# Nanobody design against a recombinase-like domain-containing protein

Target sequence: MKKPFIPYNETHQTRCREPDPYENLIGDALEAAFARGATTLGGILPVLVERDIPAPDGGAWSEASLAAELARLAA

Starting nanobody: EVQLVESGGGLVQTGDSLRLSCAASGSLDGVVWMAWFRQAPGKQRELVARVNARGIIKYADFAKVRFTISRDTAKQTVYLQMSSLRPEDTAVYYCAVLKVYEGYWGQGTQVTVSS

## The site

The target was a recombinase-like domain-containing protein from Alphaproteobacteria. All structures and binding outcomes described here were computed, and none was measured. Residues are numbered sequentially along each chain, without an antibody numbering scheme.

The starting nanobody lay across a largely helical surface. Its Trp33, Phe37, Ala96, Leu98 and Trp105 gathered around target Phe34, while its Arg50 and Lys58 formed salt bridges with target Asp28 and Glu31. Binder Val32, Ala53, Val100 and Tyr101 reached the target's C-terminal helix, from Ala67 to Ala74. Each round made its substitutions in the parent, the best design up to that point, and was compared with it.

## The C-terminal helix and the Phe34 patch

Round 1 made V32L and R54S. In the binder, Val32 had rested against target Leu70, and Arg54 had grazed target Arg72 and Ala75. Predicted binding was greatly reduced, and the parent was kept. No reliable placement of the nanobody emerged, so neither the larger leucine nor the loss of arginine could be singled out.

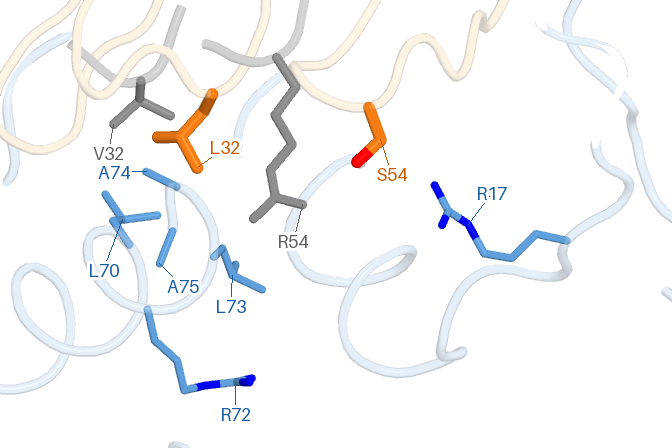
V32L and R54S near target Leu70, Arg72 and Ala75, with old side chains in gray, new ones in orange and target residues in blue. In every panel, a dashed line is a polar contact in that particular model; the text counts only contacts that most of the models share.

Round 2 combined R50N, A96F and L98V. Binder Arg50 had paired with target Asp28 and Glu31, Ala96 had touched target Phe34, and Leu98 had touched both Leu30 and Phe34. The set was predicted to be very harmful and was dropped. The binding geometry was uncertain. Asparagine cannot form salt bridges, and the other substitutions may have spoiled the fit around Phe34.

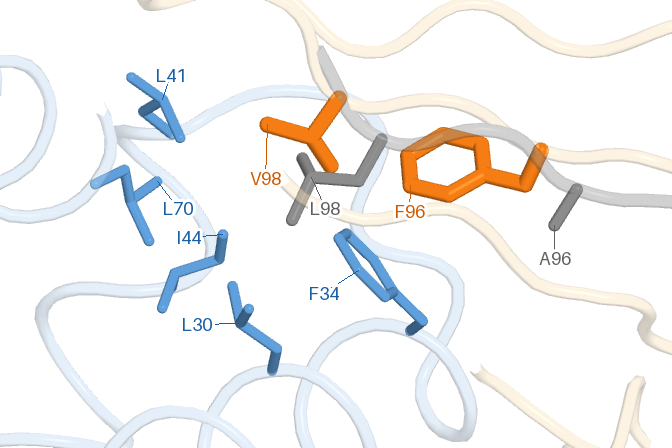
L98V and A96F beside target Leu30, Phe34 and Ile44.

## The edges of CDR2 and CDR3

Round 3 introduced G55T, I56E and E102R. Binder Gly55 and Ile56 had no lasting target contacts, and Glu102 only brushed target Thr39. Predicted affinity increased, making this the new parent. Binder Val32 gained a contact with target Leu73, but Thr55 remained free, Arg102 still only brushed Thr39, and Glu56 sat near the like charge of target Glu23. These contacts did little to explain the gain.

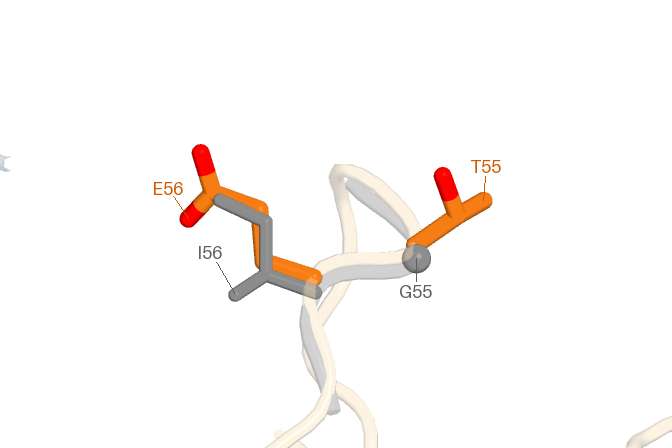
I56E and G55T, with no target residue near enough to be drawn.

## The aromatic side chains

Round 4 tried W33M, A53Y and Y101F. Binder Trp33 had lain against target Leu30 and Phe34, Ala53 against Ala74, and Tyr101 against Ala67. By the model, this variant was less likely to bind, so the parent stood. Met33 and Phe101 kept those partners, with Phe101 adding target Leu41. Tyr53 made only glancing contact with target Leu73 and Ala74, and binder Val32 lost Leu73.

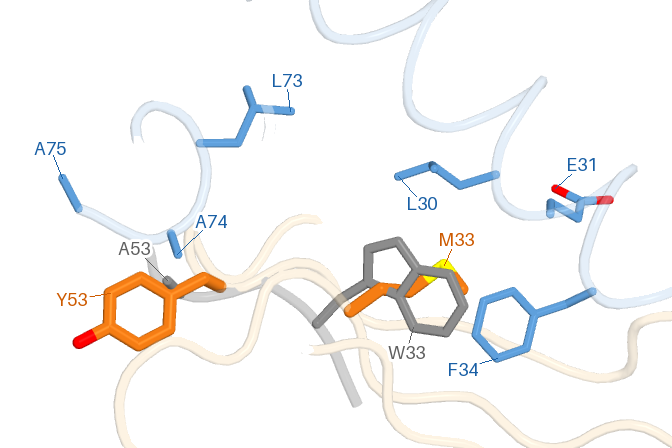
A53Y and W33M with target Leu30, Phe34, Leu73 and Ala74.

Round 5 applied only W33M and Y101F, at the same contacts with target Leu30, Phe34 and Ala67. The pair was predicted to be helpful and was carried forward. Both residues kept their partners, while binder Leu98 gained target Leu70 and binder Arg54 packed against target Glu23. Flexible methionine and a ring without a hydroxyl may have suited these nonpolar surfaces better. Comparison with round 4 identified A53Y as the liability in that background.

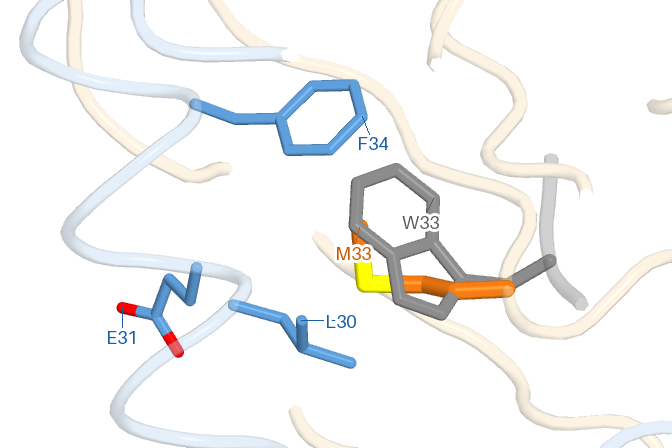
W33M next to target Leu30, Glu31 and Phe34.

## CDR2 between the helices

Round 6 made M34S, A53Y and I57P. Binder Ala53 had touched target Ala74, while Met34 and Ile57 had no stable contacts. Predicted binding was improved, and the variant became the parent.

The nanobody shifted, and Tyr53 now packed against target Glu23 and Leu73 and hydrogen-bonded to the backbone of Glu23 and Gly27. Binder Arg50 gained a hydrogen bond to the Gly27 backbone, and Arg54 exchanged its salt bridge with target Glu23 for a hydrogen bond to the Ala75 backbone. Binder Thr55 and Glu56 lay along the target's Cys16 to Pro19 loop. Since A53Y had hurt before, Ser34, Pro57 or both probably helped seat the tyrosine, although neither held a contact itself.

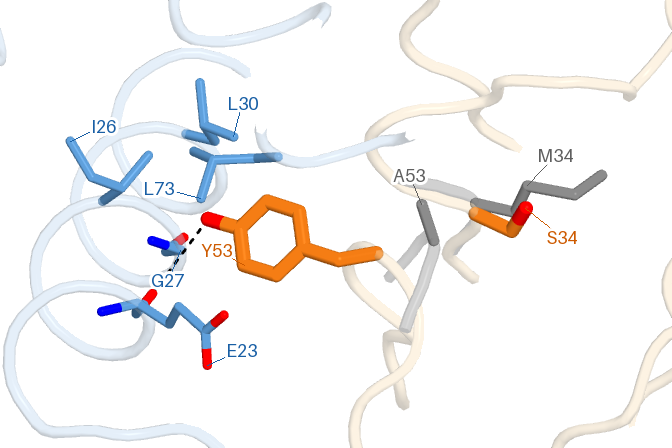
A53Y and M34S near target Glu23, Gly27 and Leu73, with the old binder laid onto the new pose.

Round 7 tested Y53S and T55G. Binder Tyr53 had linked target Glu23, Gly27 and Leu73, and Thr55 had covered target Arg17, Glu18 and Pro19. Predicted affinity decreased, and neither substitution was kept. In a shifted pose, Ser53 touched target Ala74 and hydrogen-bonded to the Leu73 backbone, while Gly55 lost the loop. Binder Arg50 and Arg54 also lost their hydrogen bonds to the target backbone. The smaller residues seemed unable to hold the parent's arrangement.

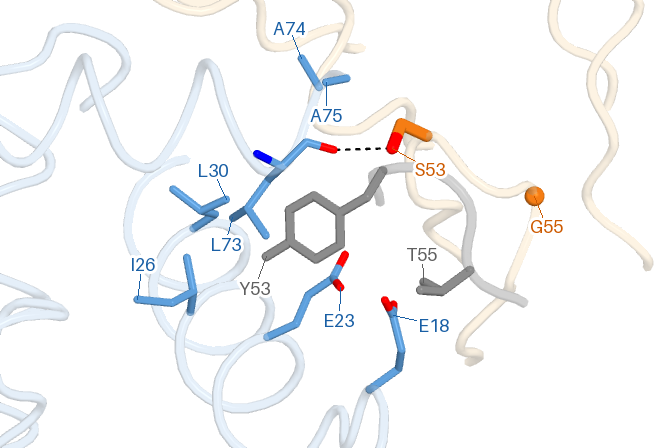
Y53S and T55G among target Glu18, Glu23, Leu73 and Ala74.

Round 8 restored three starting residues through Y53A, T55G and E56I. Besides the Tyr53 and Thr55 contacts, this concerned binder Glu56, which had packed along target Cys16 to Glu18 and shared a backbone hydrogen bond with Arg17. The reversal was predicted to be harmful and was discarded. The pose moved, Ala53 touched only target Ala74, and positions 55 and 56 left the loop. That loss apparently outweighed any relief from removing Glu56's negative charge near target Glu18.

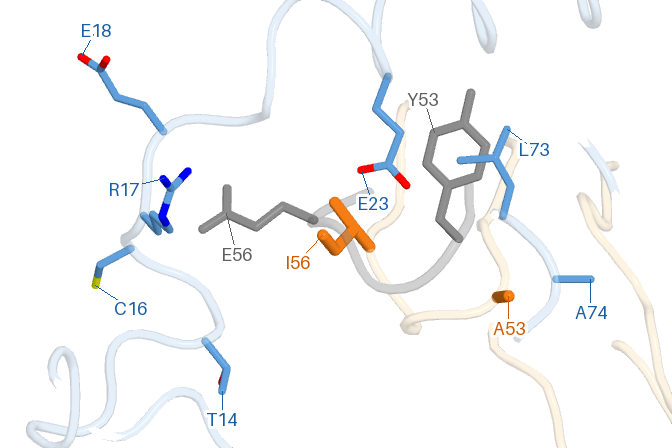
Y53A and E56I with target Cys16, Arg17, Glu18, Glu23 and Ala74.

## The acidic pair, Thr39 and the C-terminus

Round 9 brought in K58N, Y59L and G103Y. Binder Lys58 had bridged to target Asp28 and Glu31, Tyr59 had no steady partner, and Gly103 had made a backbone hydrogen bond with target Thr39. The model judged the variant far less likely to bind, and the parent remained. No dependable complex was found. Lost charge pairing and crowding at Thr39 were both plausible causes.

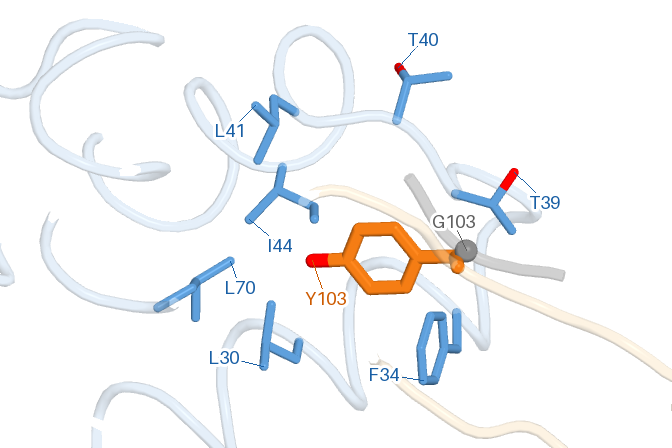
G103Y beside target Phe34, Thr39 and Leu41.

Round 10 used T55M, K58E and G103P, altering the binder's contacts with the target's Arg17 loop, its Asp28 and Glu31 pair, and Thr39, respectively. Predicted affinity decreased sharply, and the set was rejected. The pose was unresolved, but glutamate would be expected to repel the acidic pair, and proline lacks the backbone NH that glycine can donate.

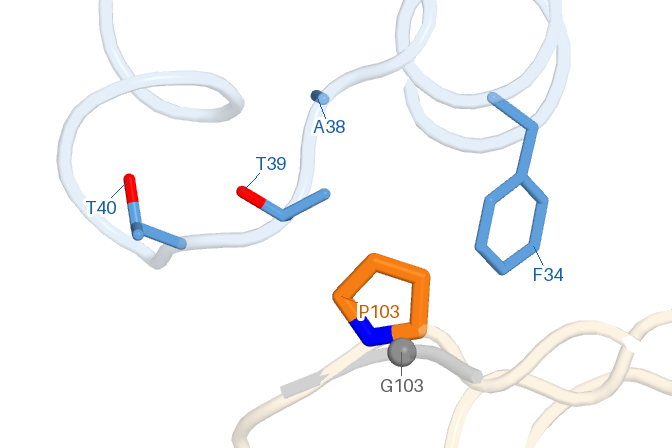
G103P near target Phe34, Ala38 and Thr39.

In round 11 the substitutions were V31P, R54D and F101W. Binder Val31 had skimmed target Ala74, Arg54 had bonded to the Ala75 backbone, and Phe101 had rested on Ala67. Together they were predicted to be strongly harmful, leaving the parent in place. With no credible pose, the cause stayed open. Aspartate could not replace arginine as a hydrogen-bond donor, and tryptophan may have been too bulky.

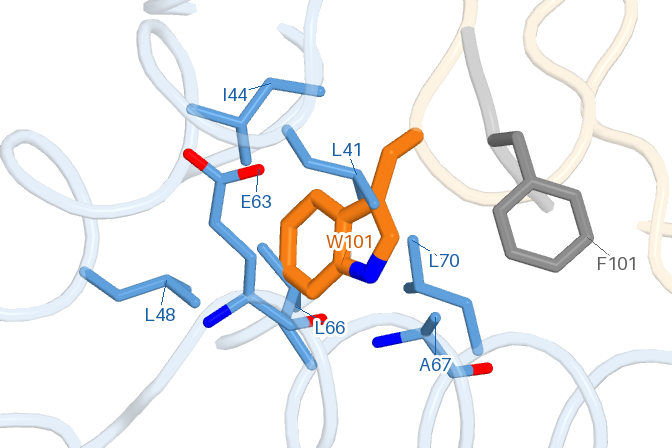
F101W near target Leu41, Ala67 and Leu70, with the variant laid onto the earlier design's pose.

Round 12 paired R50K with G103S. Binder Arg50 had engaged target Gly27, Asp28 and Glu31, and Gly103 had bonded to Thr39. Predicted binding was much reduced, and the pair was set aside. Although both changes were chemically modest, the nanobody could not be placed with confidence. Arginine's forked head group, glycine's backbone freedom, or both may have mattered.

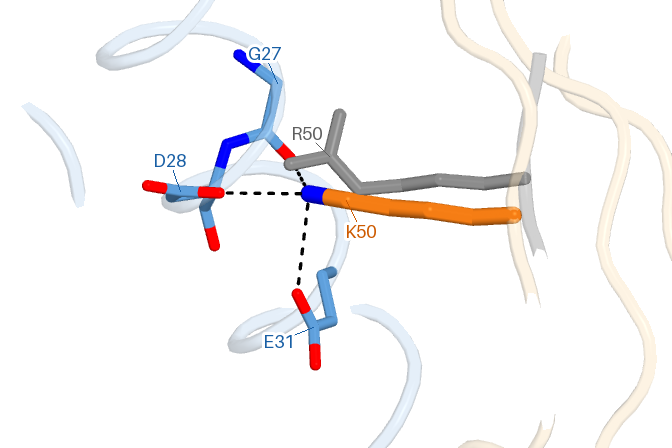
R50K facing target Gly27, Asp28 and Glu31.

## CDR2 and the Cys16 to Pro19 loop

Round 13 made G30K, R54M and P57D. Binder Gly30 had lightly touched target Ala74, Arg54 had bonded to the Ala75 backbone, and Pro57 had no regular partner. A large decrease in predicted affinity ruled the variant out. Lys30 and Asp57 added no contacts, and Met54 settled against target Glu23 and Leu73 as the pose shifted. Binder Tyr53 lost its bonds to Glu23 and Gly27, suggesting that its seating depended on its neighbors.

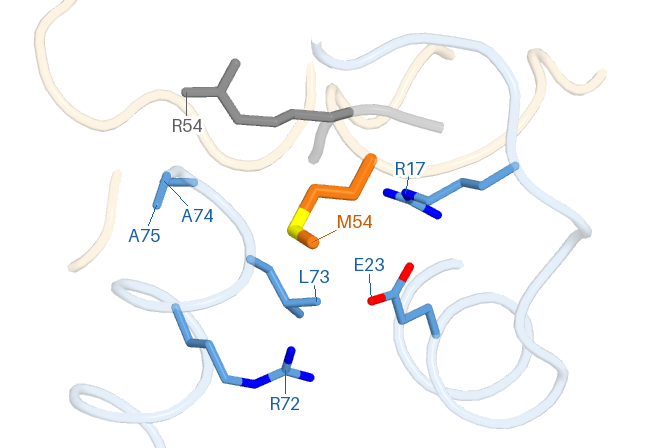
R54M with target Glu23, Leu73 and Ala75.

Round 14 combined R54F, E56R and V97H. Binder Arg54 had held the target's Ala75 backbone, Glu56 had followed Cys16 to Glu18, and Val97 had grazed Phe34. This design was much less likely to bind, by the model, and was not retained. It gave no trustworthy pose. Arginine at 56 might have complemented target Glu18, but any such benefit was hidden in the combination.

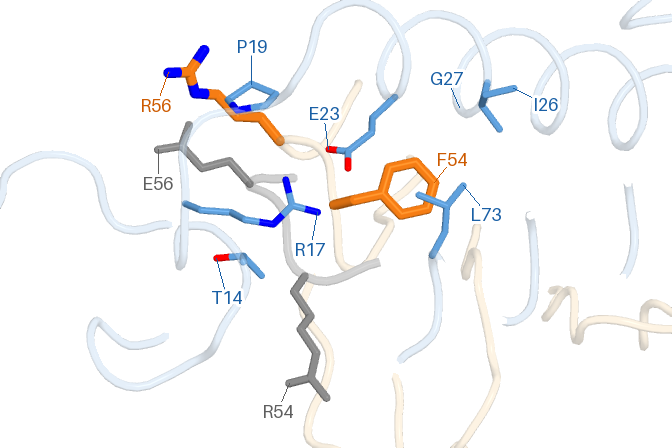
R54F and E56R near target Arg17, Pro19 and Glu23.

Round 15 tried R50K, N52S and R102T. Binder Arg50 had engaged target Gly27 and the acidic pair, Asn52 had brushed Gly27 and Leu30, and Arg102 had brushed Thr39. Predicted binding was greatly reduced, so the parent stayed. Lys50 preserved both salt bridges and the Gly27 hydrogen bond, Ser52 lost contact, and Thr102 bonded to the Thr39 backbone. However, the pose shifted, costing binder Glu56 its bond to target Arg17 and binder Lys58 its bridge to Glu31. These indirect losses may have outweighed the new bond.

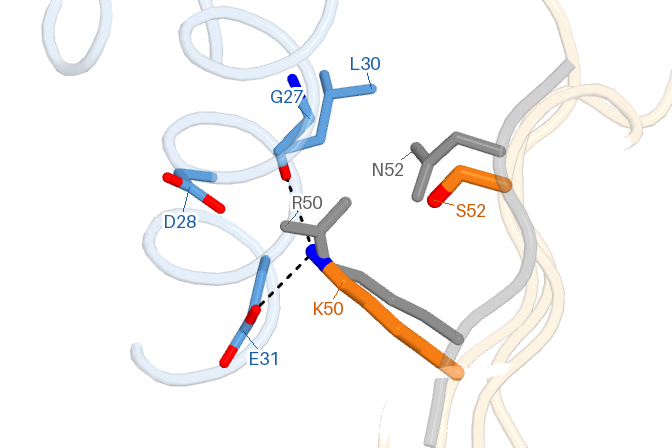
R50K and N52S beside target Gly27, Asp28, Leu30 and Glu31.

Round 16 introduced Y53F, T55D and G103T. Binder Tyr53 had bonded to the backbone of target Glu23 and Gly27, Thr55 had lain on the loop, and Gly103 had bonded to Thr39. The combination was predicted to be severely harmful and was dropped. No convincing pose remained. Phenylalanine lacks tyrosine's hydroxyl, aspartate would add negative charge near target Glu18, and threonine could constrain the backbone at 103.

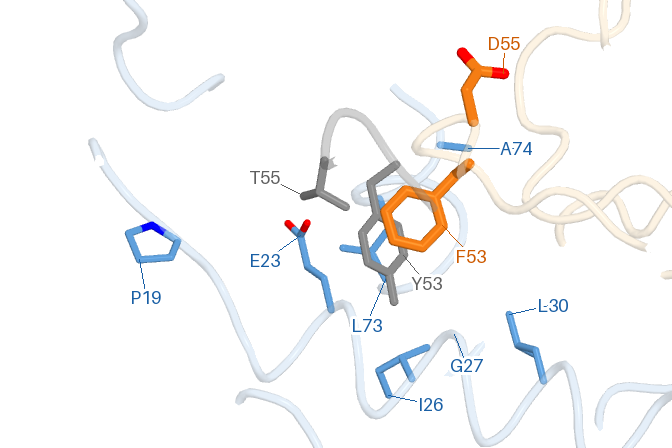
Y53F and T55D among target Pro19, Glu23, Gly27 and Leu73.

## The rim and the C-terminal helix

Round 17 made G30S and Y59F. Binder Gly30 had just reached target Ala74, and Tyr59 had no consistent contact. Predicted binding was essentially unchanged, and the parent was retained. The pose shifted, but Ser30 still only skimmed Ala74 and Phe59 stayed free, consistent with peripheral positions tolerating conservative changes.

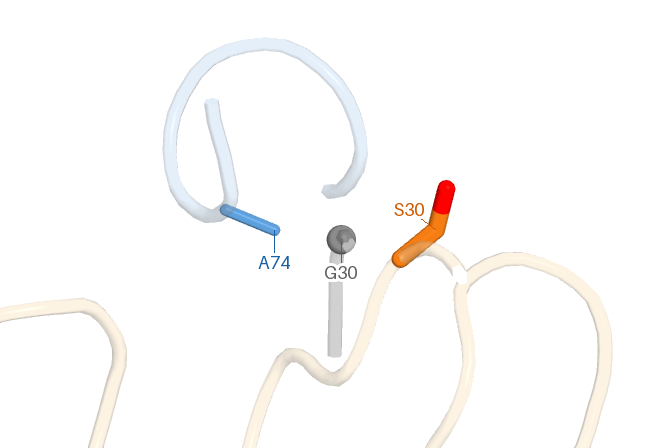
G30S near target Ala74.

Round 18 paired Y53L with V100P. Binder Tyr53 had spanned target Glu23, Gly27 and Leu73, and Val100 had sat on Ala67 and Ala71. Predicted affinity decreased steeply, and the variant was rejected. Leu53 touched only target Ala74, while Pro100 lay on Leu70 and Ala71. In the altered pose, binder Arg54 lost Ala75 and approached the like charge of target Arg17, and the hold on the loop loosened. Hydrophobic bulk at 53 seemed a poor replacement for tyrosine, though proline may have contributed.

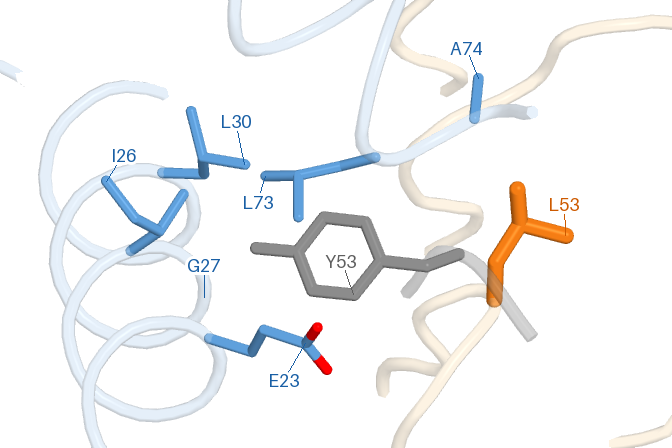
Y53L with target Glu23, Gly27, Leu73 and Ala74.

## The complete interface

The best design came from round 6 and carried W33M, M34S, A53Y, G55T, I56E, I57P, Y101F and E102R. Its predicted binding was greatly improved over the start, and its interface was modelled with confidence.

Final nanobody: EVQLVESGGGLVQTGDSLRLSCAASGSLDGVVMSAWFRQAPGKQRELVARVNYRTEPKYADFAKVRFTISRDTAKQTVYLQMSSLRPEDTAVYYCAVLKVFRGYWGQGTQVTVSS

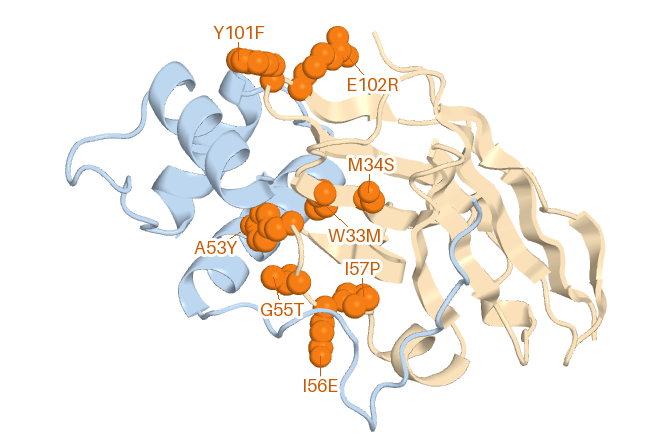
The final complex, with the target in pale blue, the binder in pale orange and side chains that differ from the start as orange spheres.

The predictions favored a nonpolar cover for target Leu30 and Phe34, supplied by binder Met33, Phe37, Ala96, Leu98 and Trp105, with Val32, Val100 and Phe101 on the C-terminal helix. Beside it, target Asp28 and Glu31 were best met by positive side chains, Arg50 and Lys58.

They also favored hydrogen bonds to the target backbone: binder Tyr53 to Glu23 and Gly27, Arg54 to Ala75, Glu56 to Arg17, and Gly103 to Thr39. Tyr53 was well seated only in designs that also carried Ser34 and Pro57, an arrangement that brought Thr55 and Glu56 onto the target loop.

The changes to avoid, by these predictions, were removing positive charge opposite the acidic pair, replacing Arg54 or the seated Tyr53, and giving position 103 a side chain. Each was tested only alongside other substitutions, so the individual costs remained uncertain.